Binder variants against a bacterial cupin domain-containing protein

The binder covers a surface of a bacterial cupin domain-containing protein made of an exposed strand with hydrophobic side chains, a short helical stretch and loops rich in charged residues. It is a 65-residue minibinder that lays its first helix on this surface and pairs its fourth strand with the target's strand. All structures and outcomes here are computed, so they are plausible predictions that no measurement has confirmed.

Target sequence: MTAKLKYFTTFCVLFVVSCSSMPADTASRCPNWPIRTRSEQQDIHEDWGSLTWLAGTQYGNADGLVLGRVVLKAGMSNPRHRHPKCEEVLYMLKGRIVHSLGNESYTLSAGDTMTIPAGVFHGARCIGDEDADMIVAYSEGIRMFEKESYAPR

Starting binder: MVLEVDLNDEEALDLIYRIMKGIIKNGLDPTKPVIVITKDKVFTAYMDHQGNDVVEAGLREDALR

Each step edits the parent sequence, meaning the best design so far, and is compared with it. Target residues are labelled as such; all others belong to the binder.

Step 1. What does D53V, in the fourth strand, do?

Result: The variant is predicted to bind better and becomes the parent sequence. Valine keeps the backbone hydrogen bonds to target R143 and F145 and, as the pose shifts, rests against target M144 as well as I142. A nonpolar, strand-favoring side chain probably suits these hydrophobic neighbors better than a charge does.

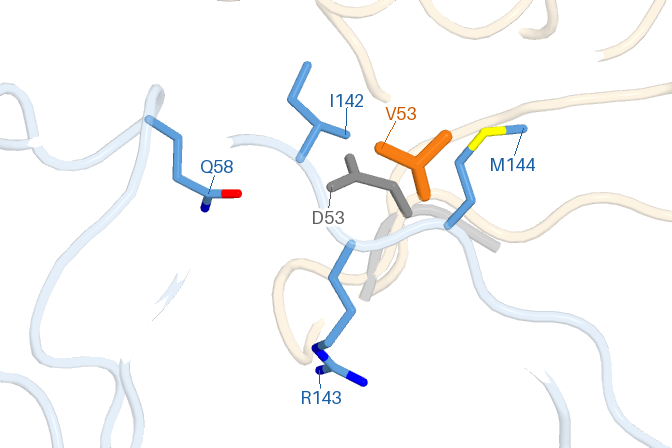
D53V, with the old side chain in gray, the new one in orange and target Q58, I142, R143 and M144 in blue. Only one of the repeated predictions is pictured each time, with dashes for its possible hydrogen bonds; a bond that most other predictions lack is treated as absent in the text.

Step 2. How do Q50S, in the loop before that strand, and V55M, within it, fare?

Result: Predicted binding is about the same, so the parent sequence stays. Serine gives up glutamine's hydrogen bonds to target E46 and W53, while methionine extends to target P84. Loss and gain may cancel.

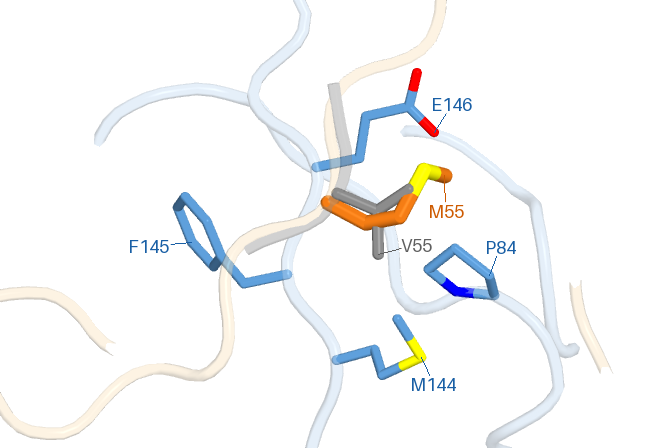
V55M near target P84, M144, F145 and E146, with the old binder laid onto the new pose.

Step 3. What follows from Y17E in the first helix?

Result: Affinity is expected to hold steady, and the edit is not kept. Glutamate loses tyrosine's contact with target M144 and its hydrogen bond to target E140, now a like-charged neighbor. In the shifted pose K21 forms a salt bridge with target E140, which may compensate.

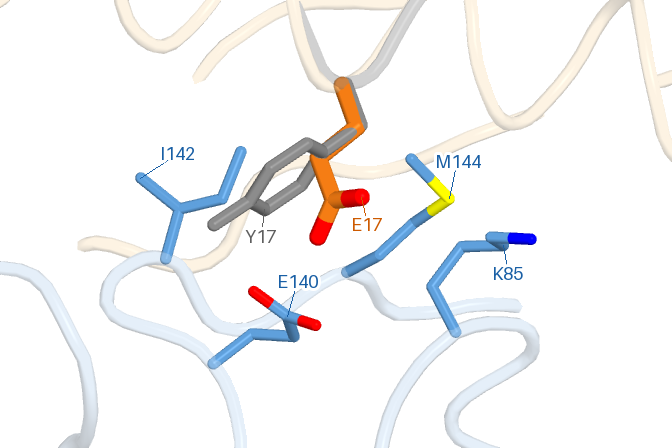
Y17E near target K85, E140, I142 and M144, with the old binder laid onto the new pose.

Step 4. What if Y17L is combined with the strand edits V53D and A57K?

Result: The variant is predicted to bind about as well as the parent sequence, which stays. Positions 17 and 53 lose touch with target M144, and K57 sits near the like charge of target R82. New polar contacts may offset this: D53 hydrogen-bonds to target Q58, while E10 and K21 form salt bridges with target K85 and E140, respectively.

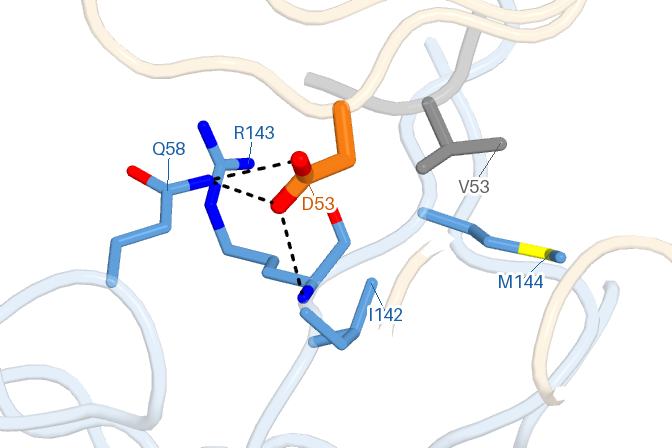
V53D beside target Q58, I142, R143 and M144.

Step 5. How do the helix edits I24Y and K25E act together with E56R in the strand?

Result: They are predicted to impair binding and are dropped. Y24 adds contact with target I142, but position 25 loses its salt bridge to target D63, and position 56 leaves target Y150. An acid cannot replace lysine as a partner for aspartate, though no edit is tested alone here.

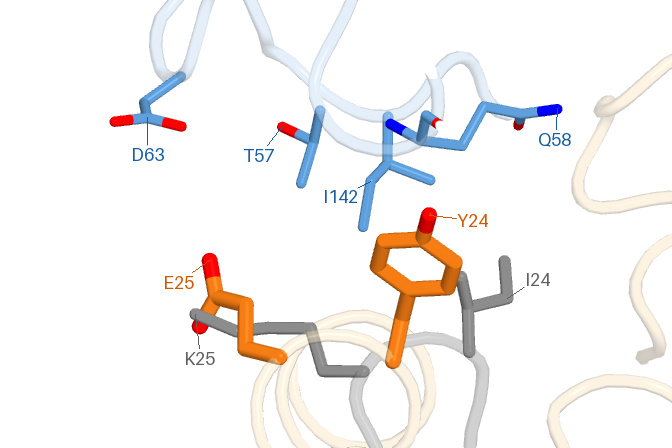
I24Y and K25E beside target T57, Q58, D63 and I142.

Step 6. What comes of Y17W and K25A, both in the helix?

Result: This variant is expected to be a far weaker binder and is set aside. In the parent sequence, Y17 hydrogen-bonds to target E140 and K25 pairs with target D63. The variant cannot be placed reliably on the target, so its contacts offer no explanation.

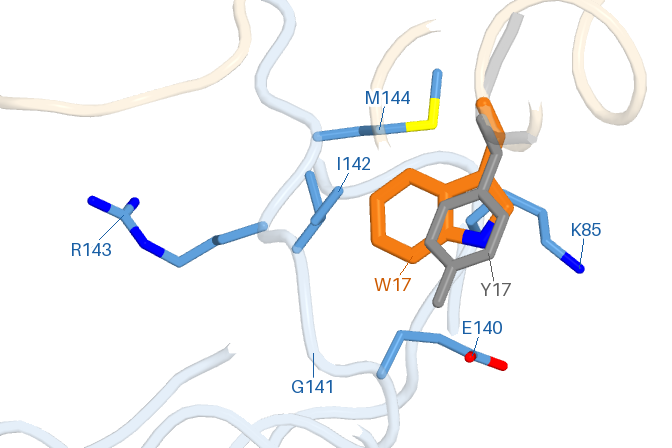
Y17W near target K85 and E140 through M144, with the variant laid onto the earlier design's pose.

Step 7. What about K25F in the helix with N52V in the strand?

Result: Predicted affinity hardly moves, and neither edit is kept. The salt bridge to target D63 and the hydrogen bond from position 52 to target R143 disappear. F25 finds target M22 and the G51 backbone bonds to target Q58, perhaps making up the difference.

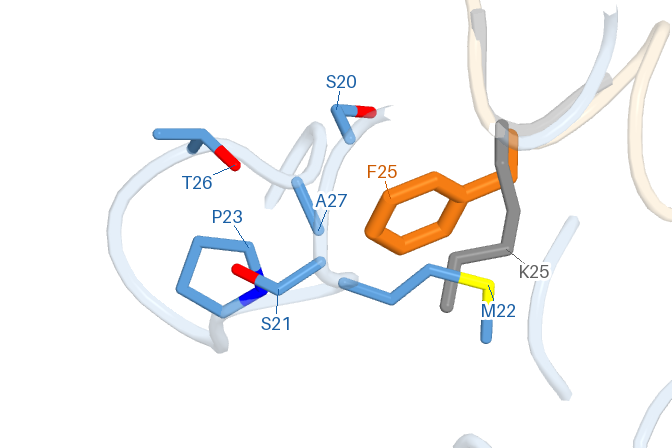
K25F near target S21, M22 and P23, with the old binder laid onto the new pose.

Step 8. How do G51S and N52F, at the start of the fourth strand, affect binding?

Result: The pair is expected to reduce affinity and is dropped. Serine hydrogen-bonds to target Q58, and phenylalanine lies against target W53, H83, R143 and F145, giving up asparagine's hydrogen bond. That bond also vanishes in step 7 without a net cost, so the added bulk and shifted pose may matter more.

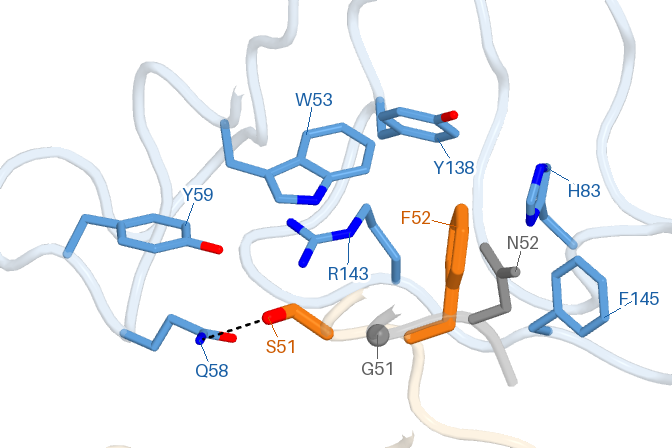
G51S and N52F among target W53, Q58, H83, R143 and F145.

Step 9. What does the loop edit Q50E do alone?

Result: Binding is predicted to be much the same, so Q50 stays. Glutamate trades the hydrogen bond to target E46 for a like-charge encounter, yet still touches target L51 and keeps its backbone bond to target W53. Its similar shape may be enough.

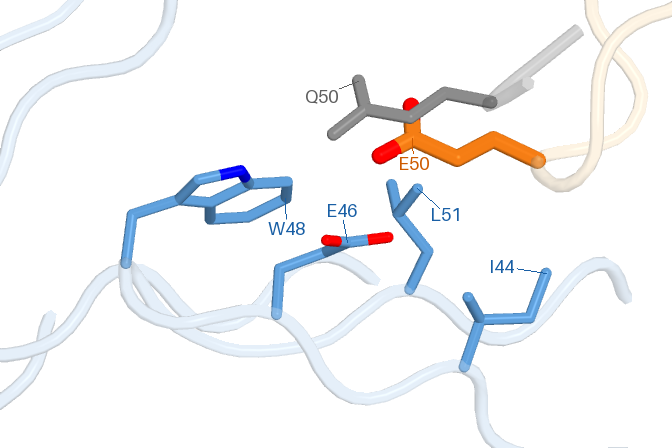
Q50E beside target I44, E46, W48 and L51.

Step 10. What happens with K21I and I24V in the helix and E56N in the strand?

Result: The variant is predicted to bind worse and is discarded. I21 and V24 both meet target I142, but lysine's hydrogen bond to the backbone of target D63 is gone, as is the contact of position 56 with target Y150. The added nonpolar contact apparently does not repay these losses.

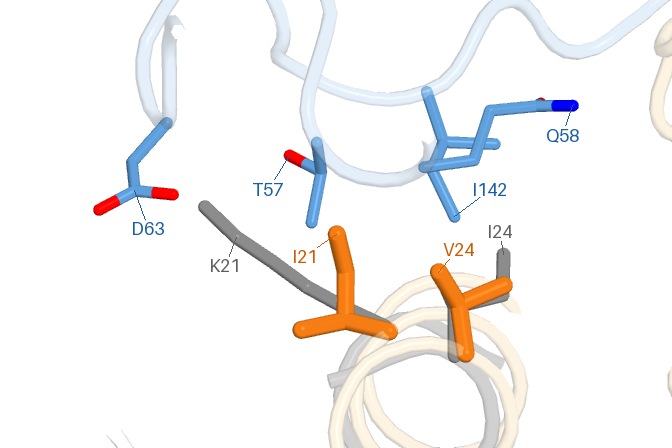
K21I and I24V beside target T57, Q58, D63 and I142.

Step 11. How does Y17W fare by itself?

Result: It is predicted to diminish binding, so tyrosine stays. Tryptophan loses the hydrogen bond to target E140 and the contact with target I142. As the pose shifts, I16 leaves target M144, and K21 and K25 lose their bonds to target D63. Since the smaller glutamate is tolerated, the larger ring probably displaces the helix.

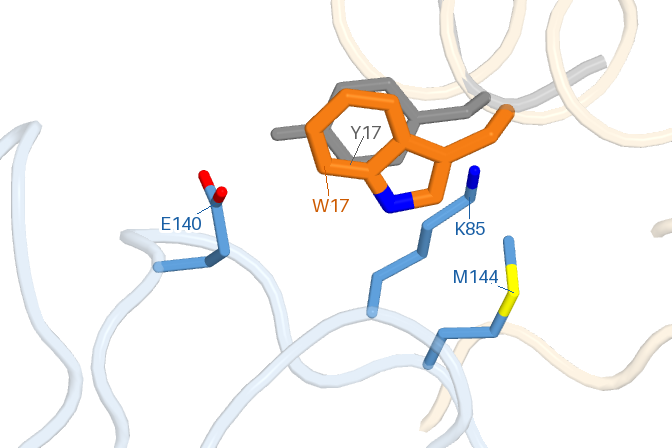
Y17W near target K85, E140 and M144, with the old binder laid onto the new pose.

Step 12. What do L13Y in the helix and A57K in the strand do together?

Result: This variant is expected to be a far stronger binder and becomes the parent sequence. Where leucine only grazes the surface, tyrosine lies against target P84 and K85 and hydrogen-bonds to target R82 and E146. Its hydroxyl can both donate and accept, which likely suits that charged pair. K57 adds a backbone bond to target Y150 despite the nearby positive charge of target R82. Neither edit is tested alone, so the gain belongs to the pair.

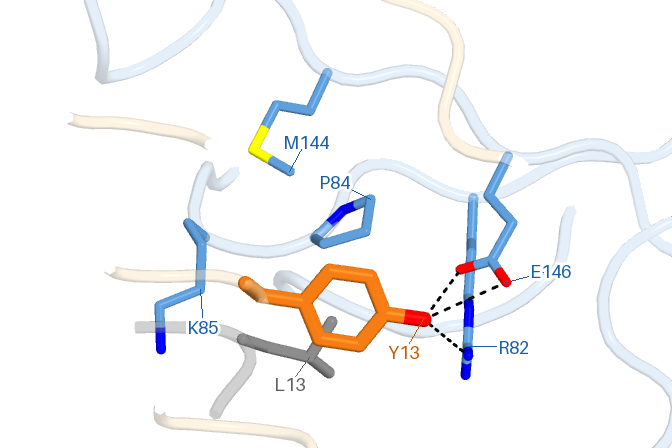
L13Y beside target R82, P84, K85, M144 and E146.

Step 13. What is the effect of N26R in the helix, L28G in the following loop and M47L in the third strand?

Result: Together they are predicted to improve binding, and all enter the parent sequence. Positions 26 and 28 have no lasting contact with the target before or after, and L47 touches target Q58 as methionine does. Q50 gains packing against target E46, but the contacts do not really explain the improvement.

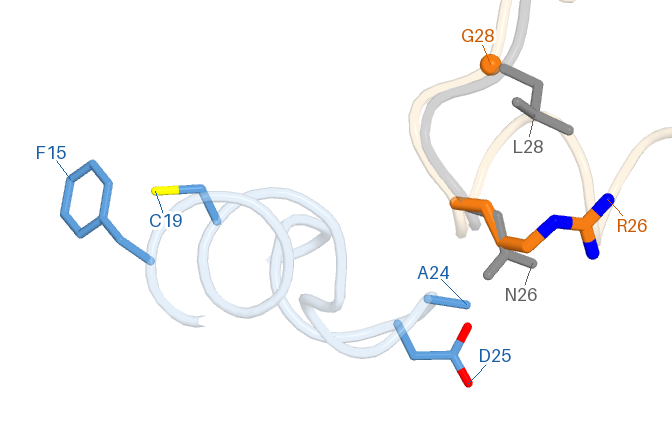
N26R and L28G with target F15, C19, A24 and D25.

Step 14. How does the loop edit Q50H combine with V53D and V55I in the strand?

Result: A weaker binder is expected, and the parent sequence stands. Histidine loses the hydrogen bonds to target E46 and W53, while D53 loses contact with target I142 and backbone pairing with target R143. I55 reaches target P84, M144 and E146, seemingly too little to compensate.

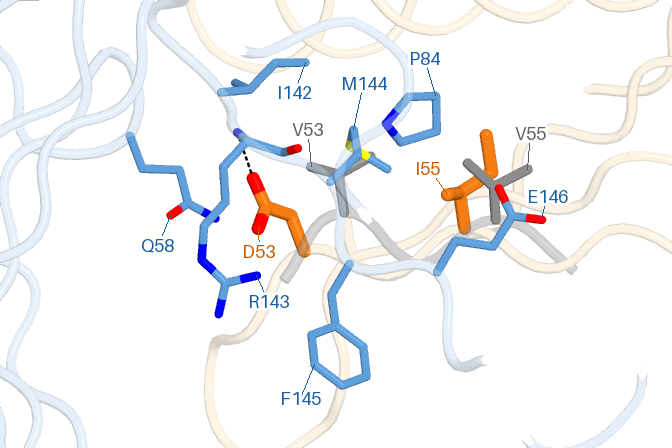
V53D and V55I beside target P84 and I142 through E146.

Step 15. What follows from I16V and K21T in the helix with Q50V in the loop?

Result: The set is expected to reduce affinity sharply and is dropped. V16 now only brushes target M144, T21 loses lysine's salt bridge and hydrogen bond to target D63, and V50 lets go of target E46 and L51. All three side chains are shorter, so lost reach is a plausible common cause.

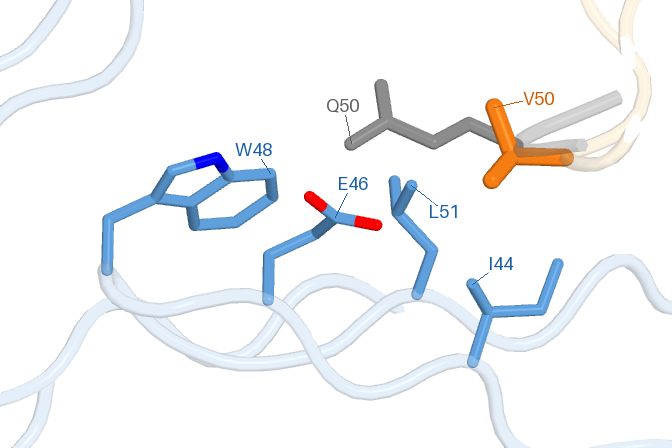
Q50V beside target I44, E46, W48 and L51.

Step 16. What do Y17T in the helix and N52D in the strand bring?

Result: The variant is predicted to bind far worse and is not kept. D52 forms a salt bridge with target R143, but threonine loses target E140 and I142, retaining only target M144. Y13 also loses its hydrogen bonds to target R82 and E146, suggesting that the disturbance spreads along the helix.

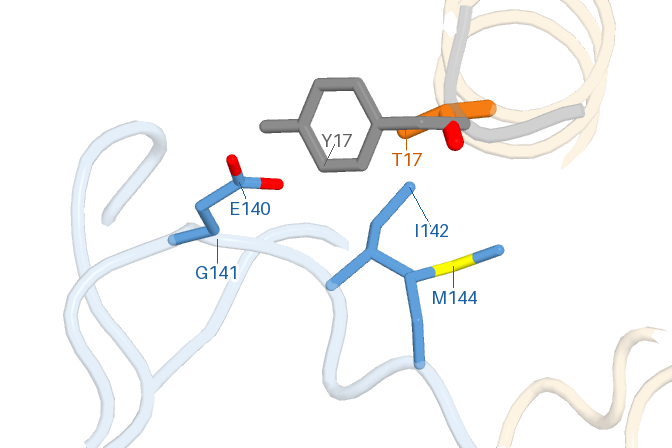
Y17T beside target E140, G141, I142 and M144.

The best design comes from step 13. It carries L13Y, N26R, L28G, M47L, D53V and A57K, and is predicted to bind far better than the start, with a confidently modelled interface.

Final binder: MVLEVDLNDEEAYDLIYRIMKGIIKRGGDPTKPVIVITKDKVFTAYLDHQGNVVVEKGLREDALR

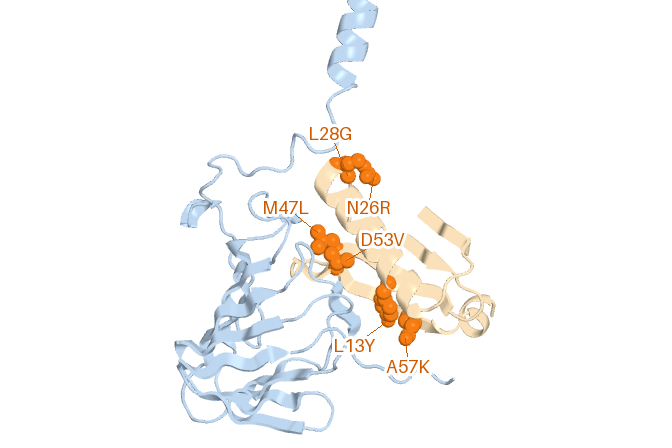
The final complex, with the target pale blue, the binder pale orange and side chains that differ from the start as orange spheres.

Against this target, the predictions favor a strand that pairs with target R143 and F145 through positions 53 and 55, with nonpolar valine at 53 against target I142 and M144. On the helix, they favor tyrosine at 13 reaching target R82 and E146, accompanied by K57 on the strand. The best design also keeps hydrophobic I16 on target M144, Y17 bonded to target E140, lysines at 21 and 25 facing target D63, and polar Q50 and N52 meeting target E46 and R143, though 17, 25, 50 and 52 tolerate some changes.

The predictions disfavor tryptophan at 17 and, on the evidence of combined edits only, threonine at 17, short side chains at 21, glutamate or alanine at 25, and added bulk at 51 and 52.